Q: The target is a SnoaL-like domain-containing protein from Cyanophyceae.

Target sequence: MFHCYSQAQITVLRNTVVDMGFEEGIAPSKYPTEAEPLFAREQPASTKVTIEGVTEPTVLKYIEALNTDNFEAALALFTPDGALQPPFQKPIVGRDAIGAYMRTEAQGLNIMPSGGISEVLPDGSKQIKVTGKVQTPWFGVQIGMNIGWRFLLNSEGKIFFVAIDMLASPEELMNYPAA

Starting minibinder: NPLSPEELMIMELYIFAIFNRKRFISFVKQKFGFEGEDGDEEAAEFVESMSPEEFRELMMEFKEYKDSQ

The predicted pose of the binder on its target:
């Protein structure tokens, strides 16, 4: 369970504790500390996702699929043996296992990406790092978190790995050491 | 000031539960017998009433349960 944390990860974790109200020493907050209005959620002007610094269609389609609970569309973007790694747990490997996880745990997500960076690696694969916020149901309310995604795409643009990290800001993501 | 090892562990458990929320809610409902129609609401009220220490122990049990699956 315990992991060695980089300085950037420690900063993200500290900021997340403040944002979630954890410093009060009580059970998880049902009320987001920064979040706003669960009942007055505005309709997006468009369902199309755009991310400053990121043009890869696979990443944009992945977020669009999750934001609409379209798990079939999200799964189709993975390689057959691809992996999804949520925070603080082992990677979930293969479309069947990822699908079971998404259908159970990923319903009702509202992902609001703010920006990212894209890099072509020496072997021809791409690494895309995205920062943003996510809202997710928690005991009957929506809660918000600042998170980062690290995507690895093969040369055909399919996801063979995506990890979710707790990050405080786009600048901290950009300075985060490559895994 | 940096987070203590205990604070980091607690936050890690909290985030783990959030990213496994349906499984966590089911775990609470099964463990404490909230299996009726209002089970989700009963589980939420129960968790909200727990002391921080009790909640930490519950999250640790959930992590062990989930890892054994």
């Amino acid at each position: 369970m315990f992991h060695c944390y980089s300085q950037a990860q420690i900063t993200v974790l500290r900021n997340t504790v403040v944002d979630m109200g954890f410093e009060e020493g009580i059970a998880p907050s049902k009320y987001p500390t920064e979040a706003e209005p669960l009942f007055a959620r505005e309709q997006p002007a468009s369902t199309k996702v755009t991310i400053e610094g990121v043009t890869e269609p696979t990443v944009l389609k992945y977020i669009e699929a999750l934001n609409t609970d379209n798990f079939e569309a999200a799964l189709a973007l993975f390689t057959p043996d691809g992996a999804l790694q949520p925070p603080f747990q082992k990677p979930i490997v293969g479309r069947d296992a990822i699908g079971a996880y998404m259908r159970t745990e990923a319903q009702g997500l509202n992902i609001m990406p703010s920006g990212g960076i894209s890099e072509v690696l020496p072997d021809g694969s791409k690494q895309i790092k995205v920062t943003g916020k996510v809202q997710t149901p928690w005991f009957g309310v929506q809660i918000g978190m600042n998170i980062g995604w690290r995507f690895l795409l093969n040369s055909e643009g399919k996801i063979f790995f995506v990890a979710i990290d707790m990050l405080a800001s786009p600048e901290e993501l950009m300075n985060y050491p490559a895994a | 000031n940096p987070l203590s090892p205990e604070e980091l562990m607690i936050m890690e458990l909290y985030i783990f539960a959030i990213f496994n929320r349906k499984r966590f809610i089911s775990f609470v409902k099964q463990k404490f017998g909230f299996e009726g129609e209002d089970g989700d609401e009963e589980a939420a009220e129960f968790v909200e009433s727990m002391s921080p220490e009790e909640f930490r122990e519950l999250m640790m049990e959930f992590k062990e349960y989930k890892d054994s699956q």

A: All structures and binding effects here are computed predictions, with no experimental measurement behind them.

Q: What happens to the binder with leucine in place of Glu7, isoleucine in place of Asn20 and valine in place of Phe55?

A: It is predicted to bind much more weakly, with no reliable pose. Asn20 only grazes target Gln89, Tyr101 and Glu105, Phe55 grazes target Ala27, and Glu7 has no lasting partner, so the contacts don't explain the loss.

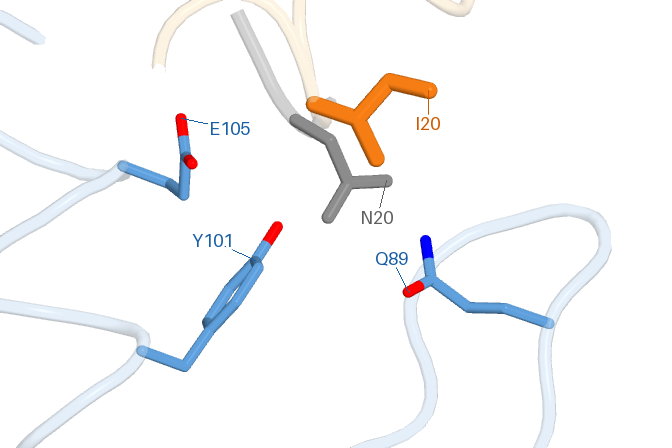
Isoleucine in place of Asn20, overlaid near target Gln89, Tyr101 and Glu105, with the old side chain gray, the new orange and the target blue. Only one of the repeated predictions is pictured each time, with dashes for its possible hydrogen bonds; only those that persist from model to model count as bonds in the text.

Q: And phenylalanine in place of Met11, aspartate in place of Phe19 and aspartate in place of Glu48?

A: Computed binding goes down sharply, and the mutant's placement is uncertain. In the parent sequence, Phe19 rests against target Pro86, Pro87, Met145 and Ile164. A charge probably suits that greasy patch poorly, though changing Met11, beside target Leu13 and Val17, may also matter.

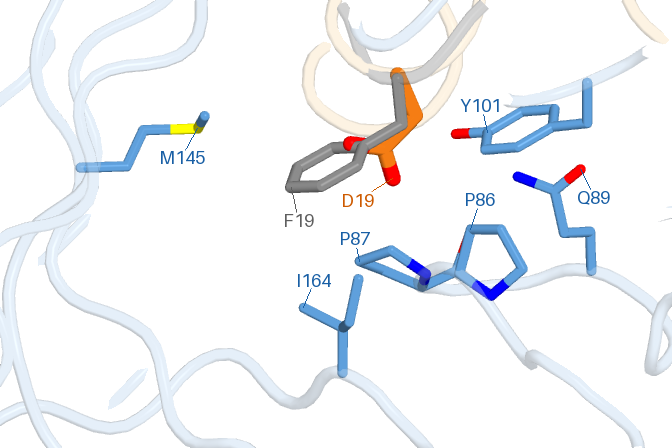
Aspartate in place of Phe19, overlaid near target Pro86, Pro87, Met145 and Ile164.

Q: What about methionine in place of Glu12, leucine in place of Phe19 and tyrosine in place of Arg21?

A: Predicted binding is greatly reduced, without a dependable pose. Besides Phe19's ring, the mutant gives up side chains that hydrogen-bond: Glu12 to target Tyr5, and Arg21 to the backbone of target Gln107 and Pro137.

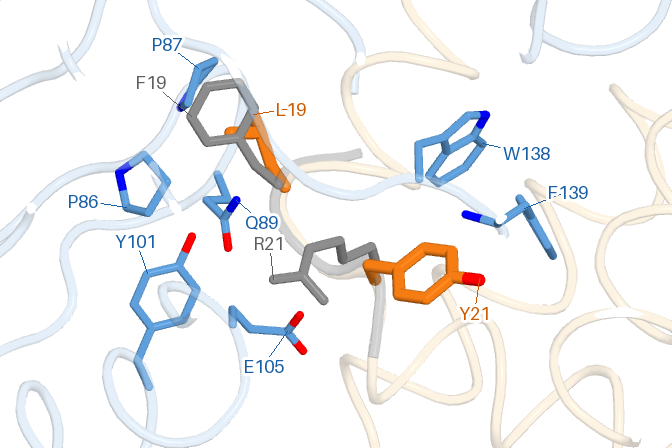
Leucine in place of Phe19 and tyrosine in place of Arg21, overlaid near target Pro87, Glu105 and Trp138.

Q: Phenylalanine in place of Pro2, glutamine in place of Glu7 and leucine in place of Arg21?

A: This mutant is predicted to bind far worse. Leu21, in helix 2, keeps its backbone bond to target Glu105, but its hydrocarbon side chain cannot reproduce arginine's hydrogen bonds. The pose shifts, and the binder's N-terminus lets go of target Arg14.

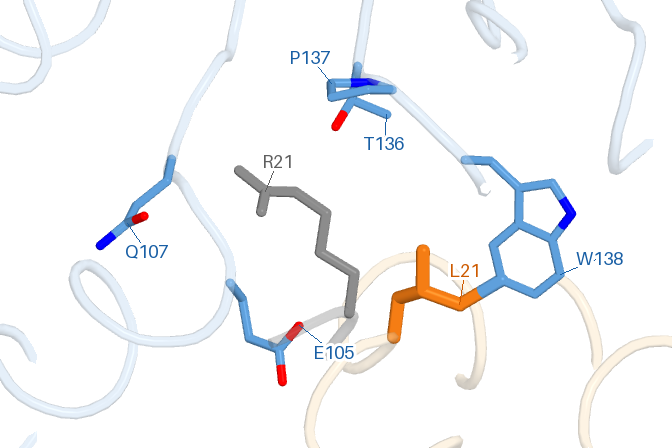
Leucine in place of Arg21, with target Glu105, Gln107, Pro137 and Trp138.

Q: How about histidine in place of Asn1, tyrosine in place of Arg21 and glutamine in place of Glu48?

A: Computed binding goes down. Tyr21 lies against target Tyr31 and Trp138 but lacks the bonds to target Gln107 and Pro137, suggesting that packing is a poor substitute. His1 also loses the bond to target Arg14, and Gln48 the contact with target Lys30.

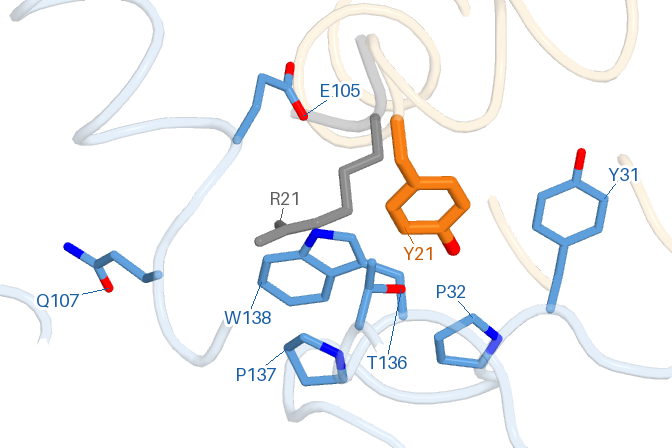
Tyrosine in place of Arg21, with target Tyr31, Gln107, Pro137 and Trp138.

Q: Isoleucine in place of Met11, glutamate in place of Phe16 and lysine in place of Ser26?

A: These are predicted to destabilize the complex severely, leaving its arrangement unclear. In helix 1, Met11 normally meets target Leu13 and Val17, and Phe16 meets target Gln89. Branching at one and charge at the other may spoil that fit.

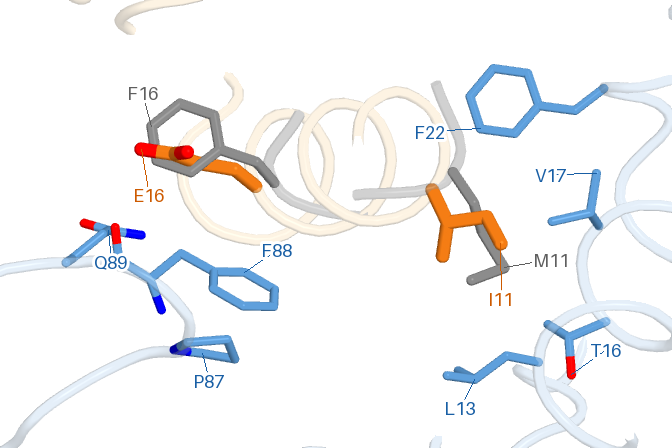
Isoleucine in place of Met11 and glutamate in place of Phe16, with target Leu13, Val17 and Gln89.

Q: What comes of tyrosine in place of Ile18, isoleucine in place of Phe19 and tyrosine in place of Lys22?

A: The mutant is predicted to bind much worse and cannot be placed reliably. Ile18 nestles among target Met20, Trp138, Ile143 and Met145, where tyrosine may be too bulky, and neighboring Phe19 loses its ring too.

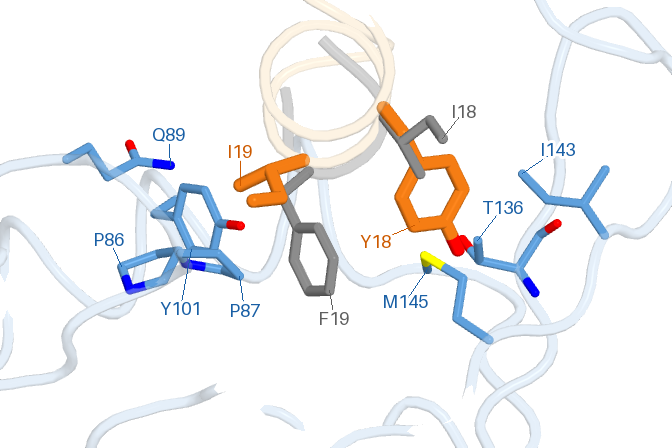
Tyrosine in place of Ile18 and isoleucine in place of Phe19, overlaid near target Pro87, Ile143 and Met145.

Q: Histidine in place of Asn1, alanine in place of Tyr14 and leucine in place of Ala17?

A: Predicted binding is heavily reduced, and no trustworthy pose emerges. Alanine removes the ring that touches target Phe22, while leucine may crowd target Trp138, where little Ala17 fits.

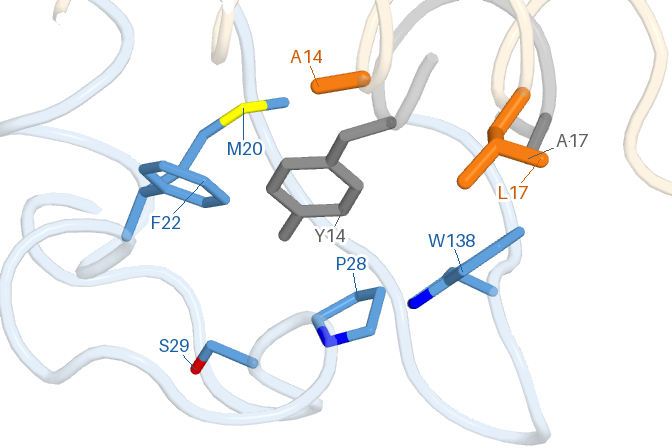
Alanine in place of Tyr14 and leucine in place of Ala17, overlaid near target Phe22 and Trp138.

Q: And glutamine in place of Lys22, lysine in place of Ile25 and phenylalanine in place of Glu48?

A: This mutant is predicted to bind more tightly and becomes the parent sequence. Gln22 and Lys25 keep their predecessors' contacts. As the pose shifts, Phe48 in helix 3 meets target Phe139, whereas glutamate lies against target Lys30. Aromatic packing plausibly helps, although no replacement is tested alone.

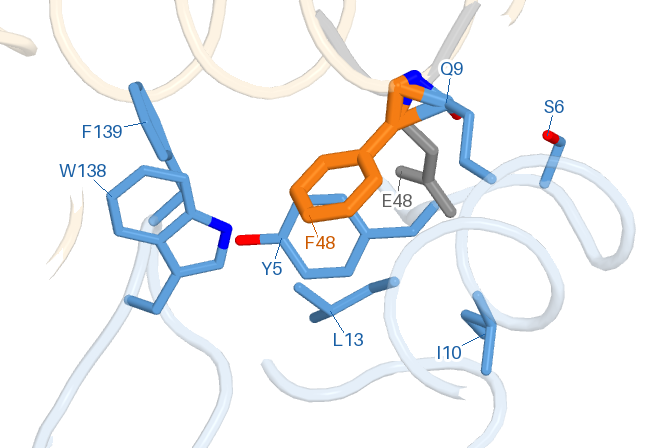
Phenylalanine in place of Glu48, overlaid, with target residues including Trp138 and Phe139.

Q: What about serine in place of Phe19, asparagine in place of Ala43 and alanine in place of Glu45?

A: Against the new parent sequence, computed binding goes down. Ser19 gains a hydrogen bond to target Gln89 but loses target Pro86, Met145 and Ile164. Neither that bond nor Asn43's contact with target Phe139 appears to compensate.

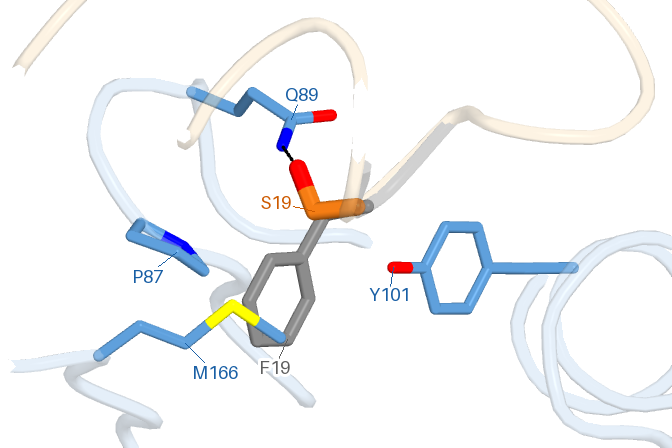
Serine in place of Phe19, overlaid near target Pro87, Gln89 and Tyr101.

Q: Serine in place of Glu12, alanine in place of Ser49 and aspartate in place of Pro52?

A: Predicted binding is essentially unchanged, so the parent sequence stays. Ser12 touches target Phe88 as glutamate does, and the other two positions have no persistent contact before or after.

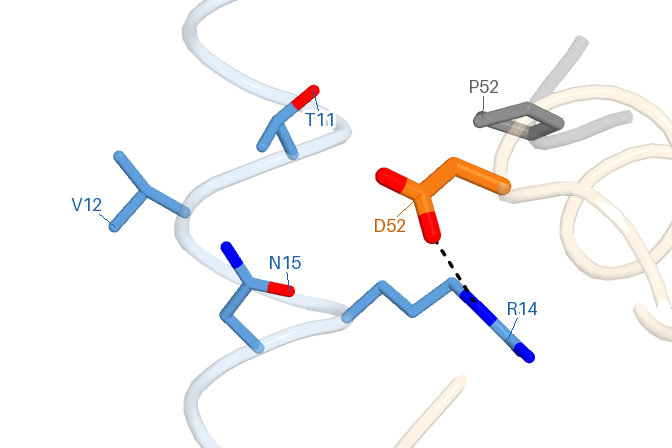
Aspartate in place of Pro52, with target Thr11, Val12, Arg14 and Asn15.

Q: How about threonine in place of Ala17, lysine in place of Arg21 and serine in place of Arg23?

A: Predicted binding is improved, and all three join the parent sequence. Thr17 hydrogen-bonds to target Trp138, which alanine merely touches. Ser23 adds a side-chain bond to target Glu105 alongside the backbone one. Lys21 loses target Pro137 and Trp138 but still bonds to target Glu105, Gln107 and Thr136. The two new hydroxyls may account for the gain.

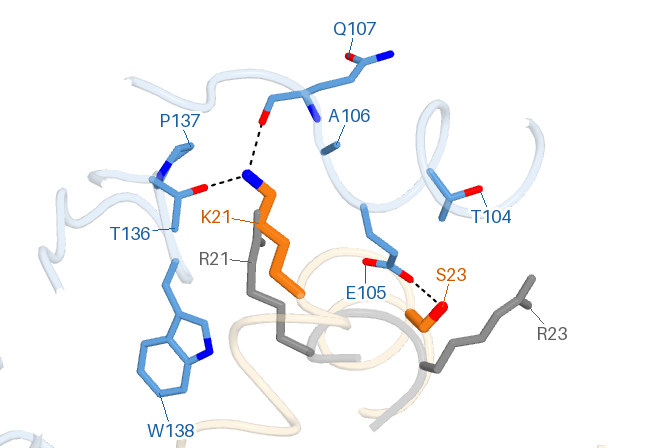
Lysine in place of Arg21 and serine in place of Arg23, with target Glu105, Gln107 and Thr136.

Q: Aspartate in place of Phe16, arginine in place of Phe19 and glutamine in place of Lys25?

A: Together they are predicted to destabilize the complex greatly, leaving no convincing pose. Two interface rings become charged side chains, and the nonpolar target patch around binder Phe19 seems to suit arginine no better than aspartate.

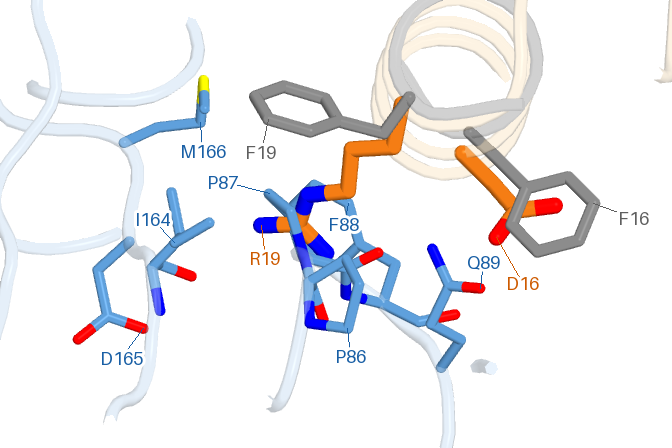
Aspartate in place of Phe16 and arginine in place of Phe19, overlaid near target Pro87, Gln89 and Ile164.

Q: What follows from aspartate in place of Ile10, leucine in place of Phe19 and aspartate in place of Phe48?

A: Computed binding goes down steeply. Of Phe19's four packing partners, leucine retains only target Pro87. Asp10 loses target Phe22 and Ile26, and Asp48 leaves the site Phe48 now fills among target Pro28, Lys30, Trp138, Phe139 and Val141. Any of these losses could contribute.

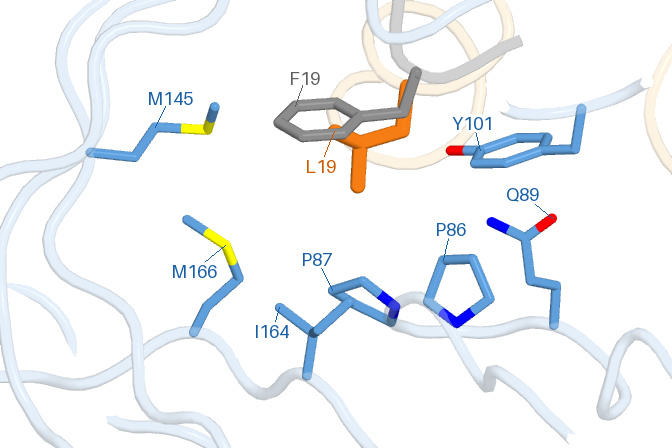
Leucine in place of Phe19, with target Pro86, Pro87, Met145 and Ile164.

Q: Valine in place of Ile10, leucine in place of Glu12 and tryptophan in place of Phe16?

A: The mutant is predicted to bind far more weakly. Leu12 and Trp16 both gain contacts, but the bond to target Tyr5 disappears, Val10 loses target Phe22 and Ile26, and the shifted binder releases target Arg14. Added hydrophobic contact apparently cannot repay this.

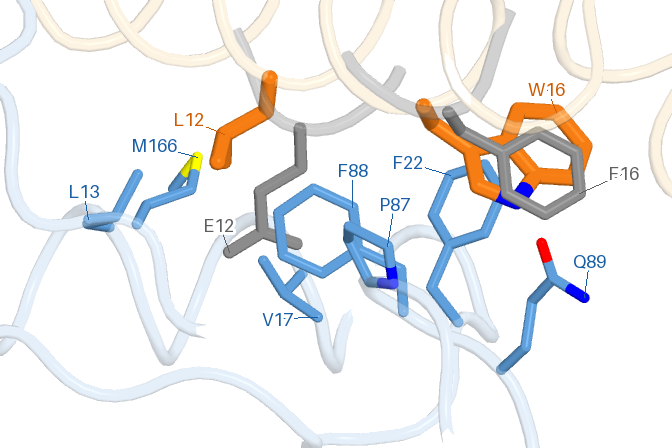
Leucine in place of Glu12 and tryptophan in place of Phe16, overlaid near target Leu13, Phe22, Phe88 and Gln89.

Q: And leucine in place of Met9, lysine in place of Phe24 and glutamate in place of Phe48?

A: Predicted binding is sharply reduced. All three positions disengage, Leu9 from target Phe2. Both phenylalanines had covered target Trp138 and Phe139, an aromatic surface that probably offers charged groups little in return for leaving water.

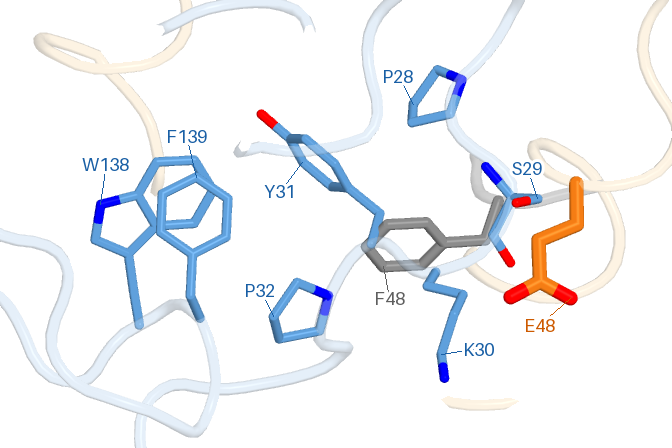
Glutamate in place of Phe48, with target Pro28, Lys30, Trp138 and Phe139.

Q: Glutamine in place of Met9, methionine in place of Phe24 and glutamate in place of Asp67?

A: Computed binding stays about level, and the parent sequence is kept. Gln9 loses target Phe2, suggesting that contact is dispensable. Met24 loses target Trp138 but holds target Phe139, so a nonpolar chain may suffice there. Position 67 stays unengaged.

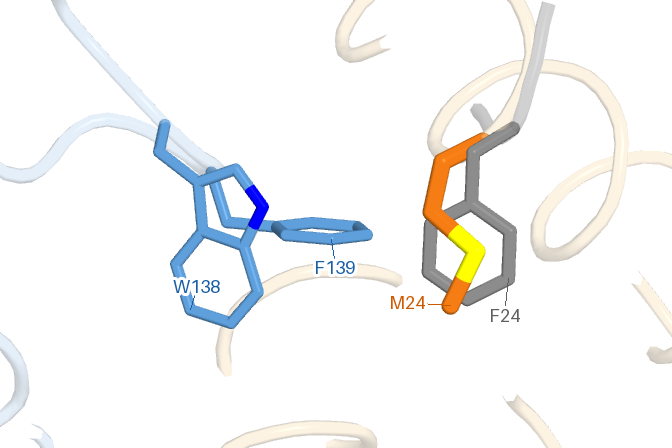
Methionine in place of Phe24, with target Trp138 and Phe139.

Q: Which design comes out best?

A: The last parent sequence, predicted to bind far better than the start: NPLSPEELMIMELYIFTIFNKQSFKSFVKQKFGFEGEDGDEEAAEFVFSMSPEEFRELMMEFKEYKDSQ

Its replacements are Thr17, Lys21, Gln22, Ser23, Lys25 and Phe48.

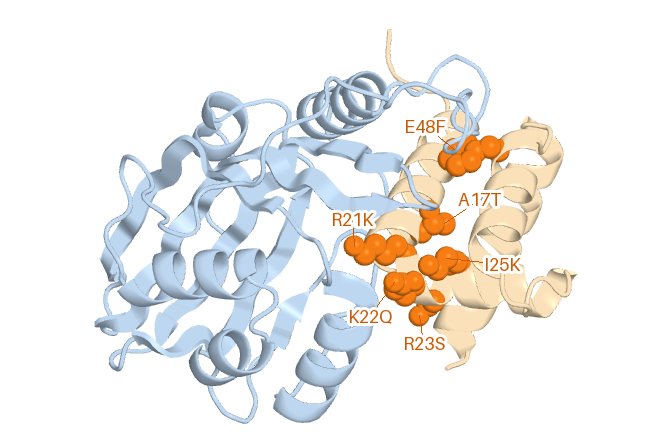
The final complex, target pale blue and binder pale orange, with side chains that differ from the start as orange spheres.

Q: What does this target want from a binder?

A: With the caution that replacements always come in groups, the predictions favor nonpolar anchors. Binder Phe19 covers target Pro86, Pro87, Met145 and Ile164, and every mutant lacking it is predicted to bind worse. Ile10, Met11, Tyr14, Ile15, Phe16 and Ile18 extend that binder face, while Phe48 and a nonpolar residue at 24 cover the target's Trp138 and Phe139 patch.

They also favor well-placed hydrogen bonds: small hydroxyl side chains at binder positions 17 and 23, lysine or arginine at 21, and the backbone of 21 to 23 facing target Glu105. They disfavor charges at the anchors, leucine or tyrosine at 21, and extra bulk that costs existing contacts.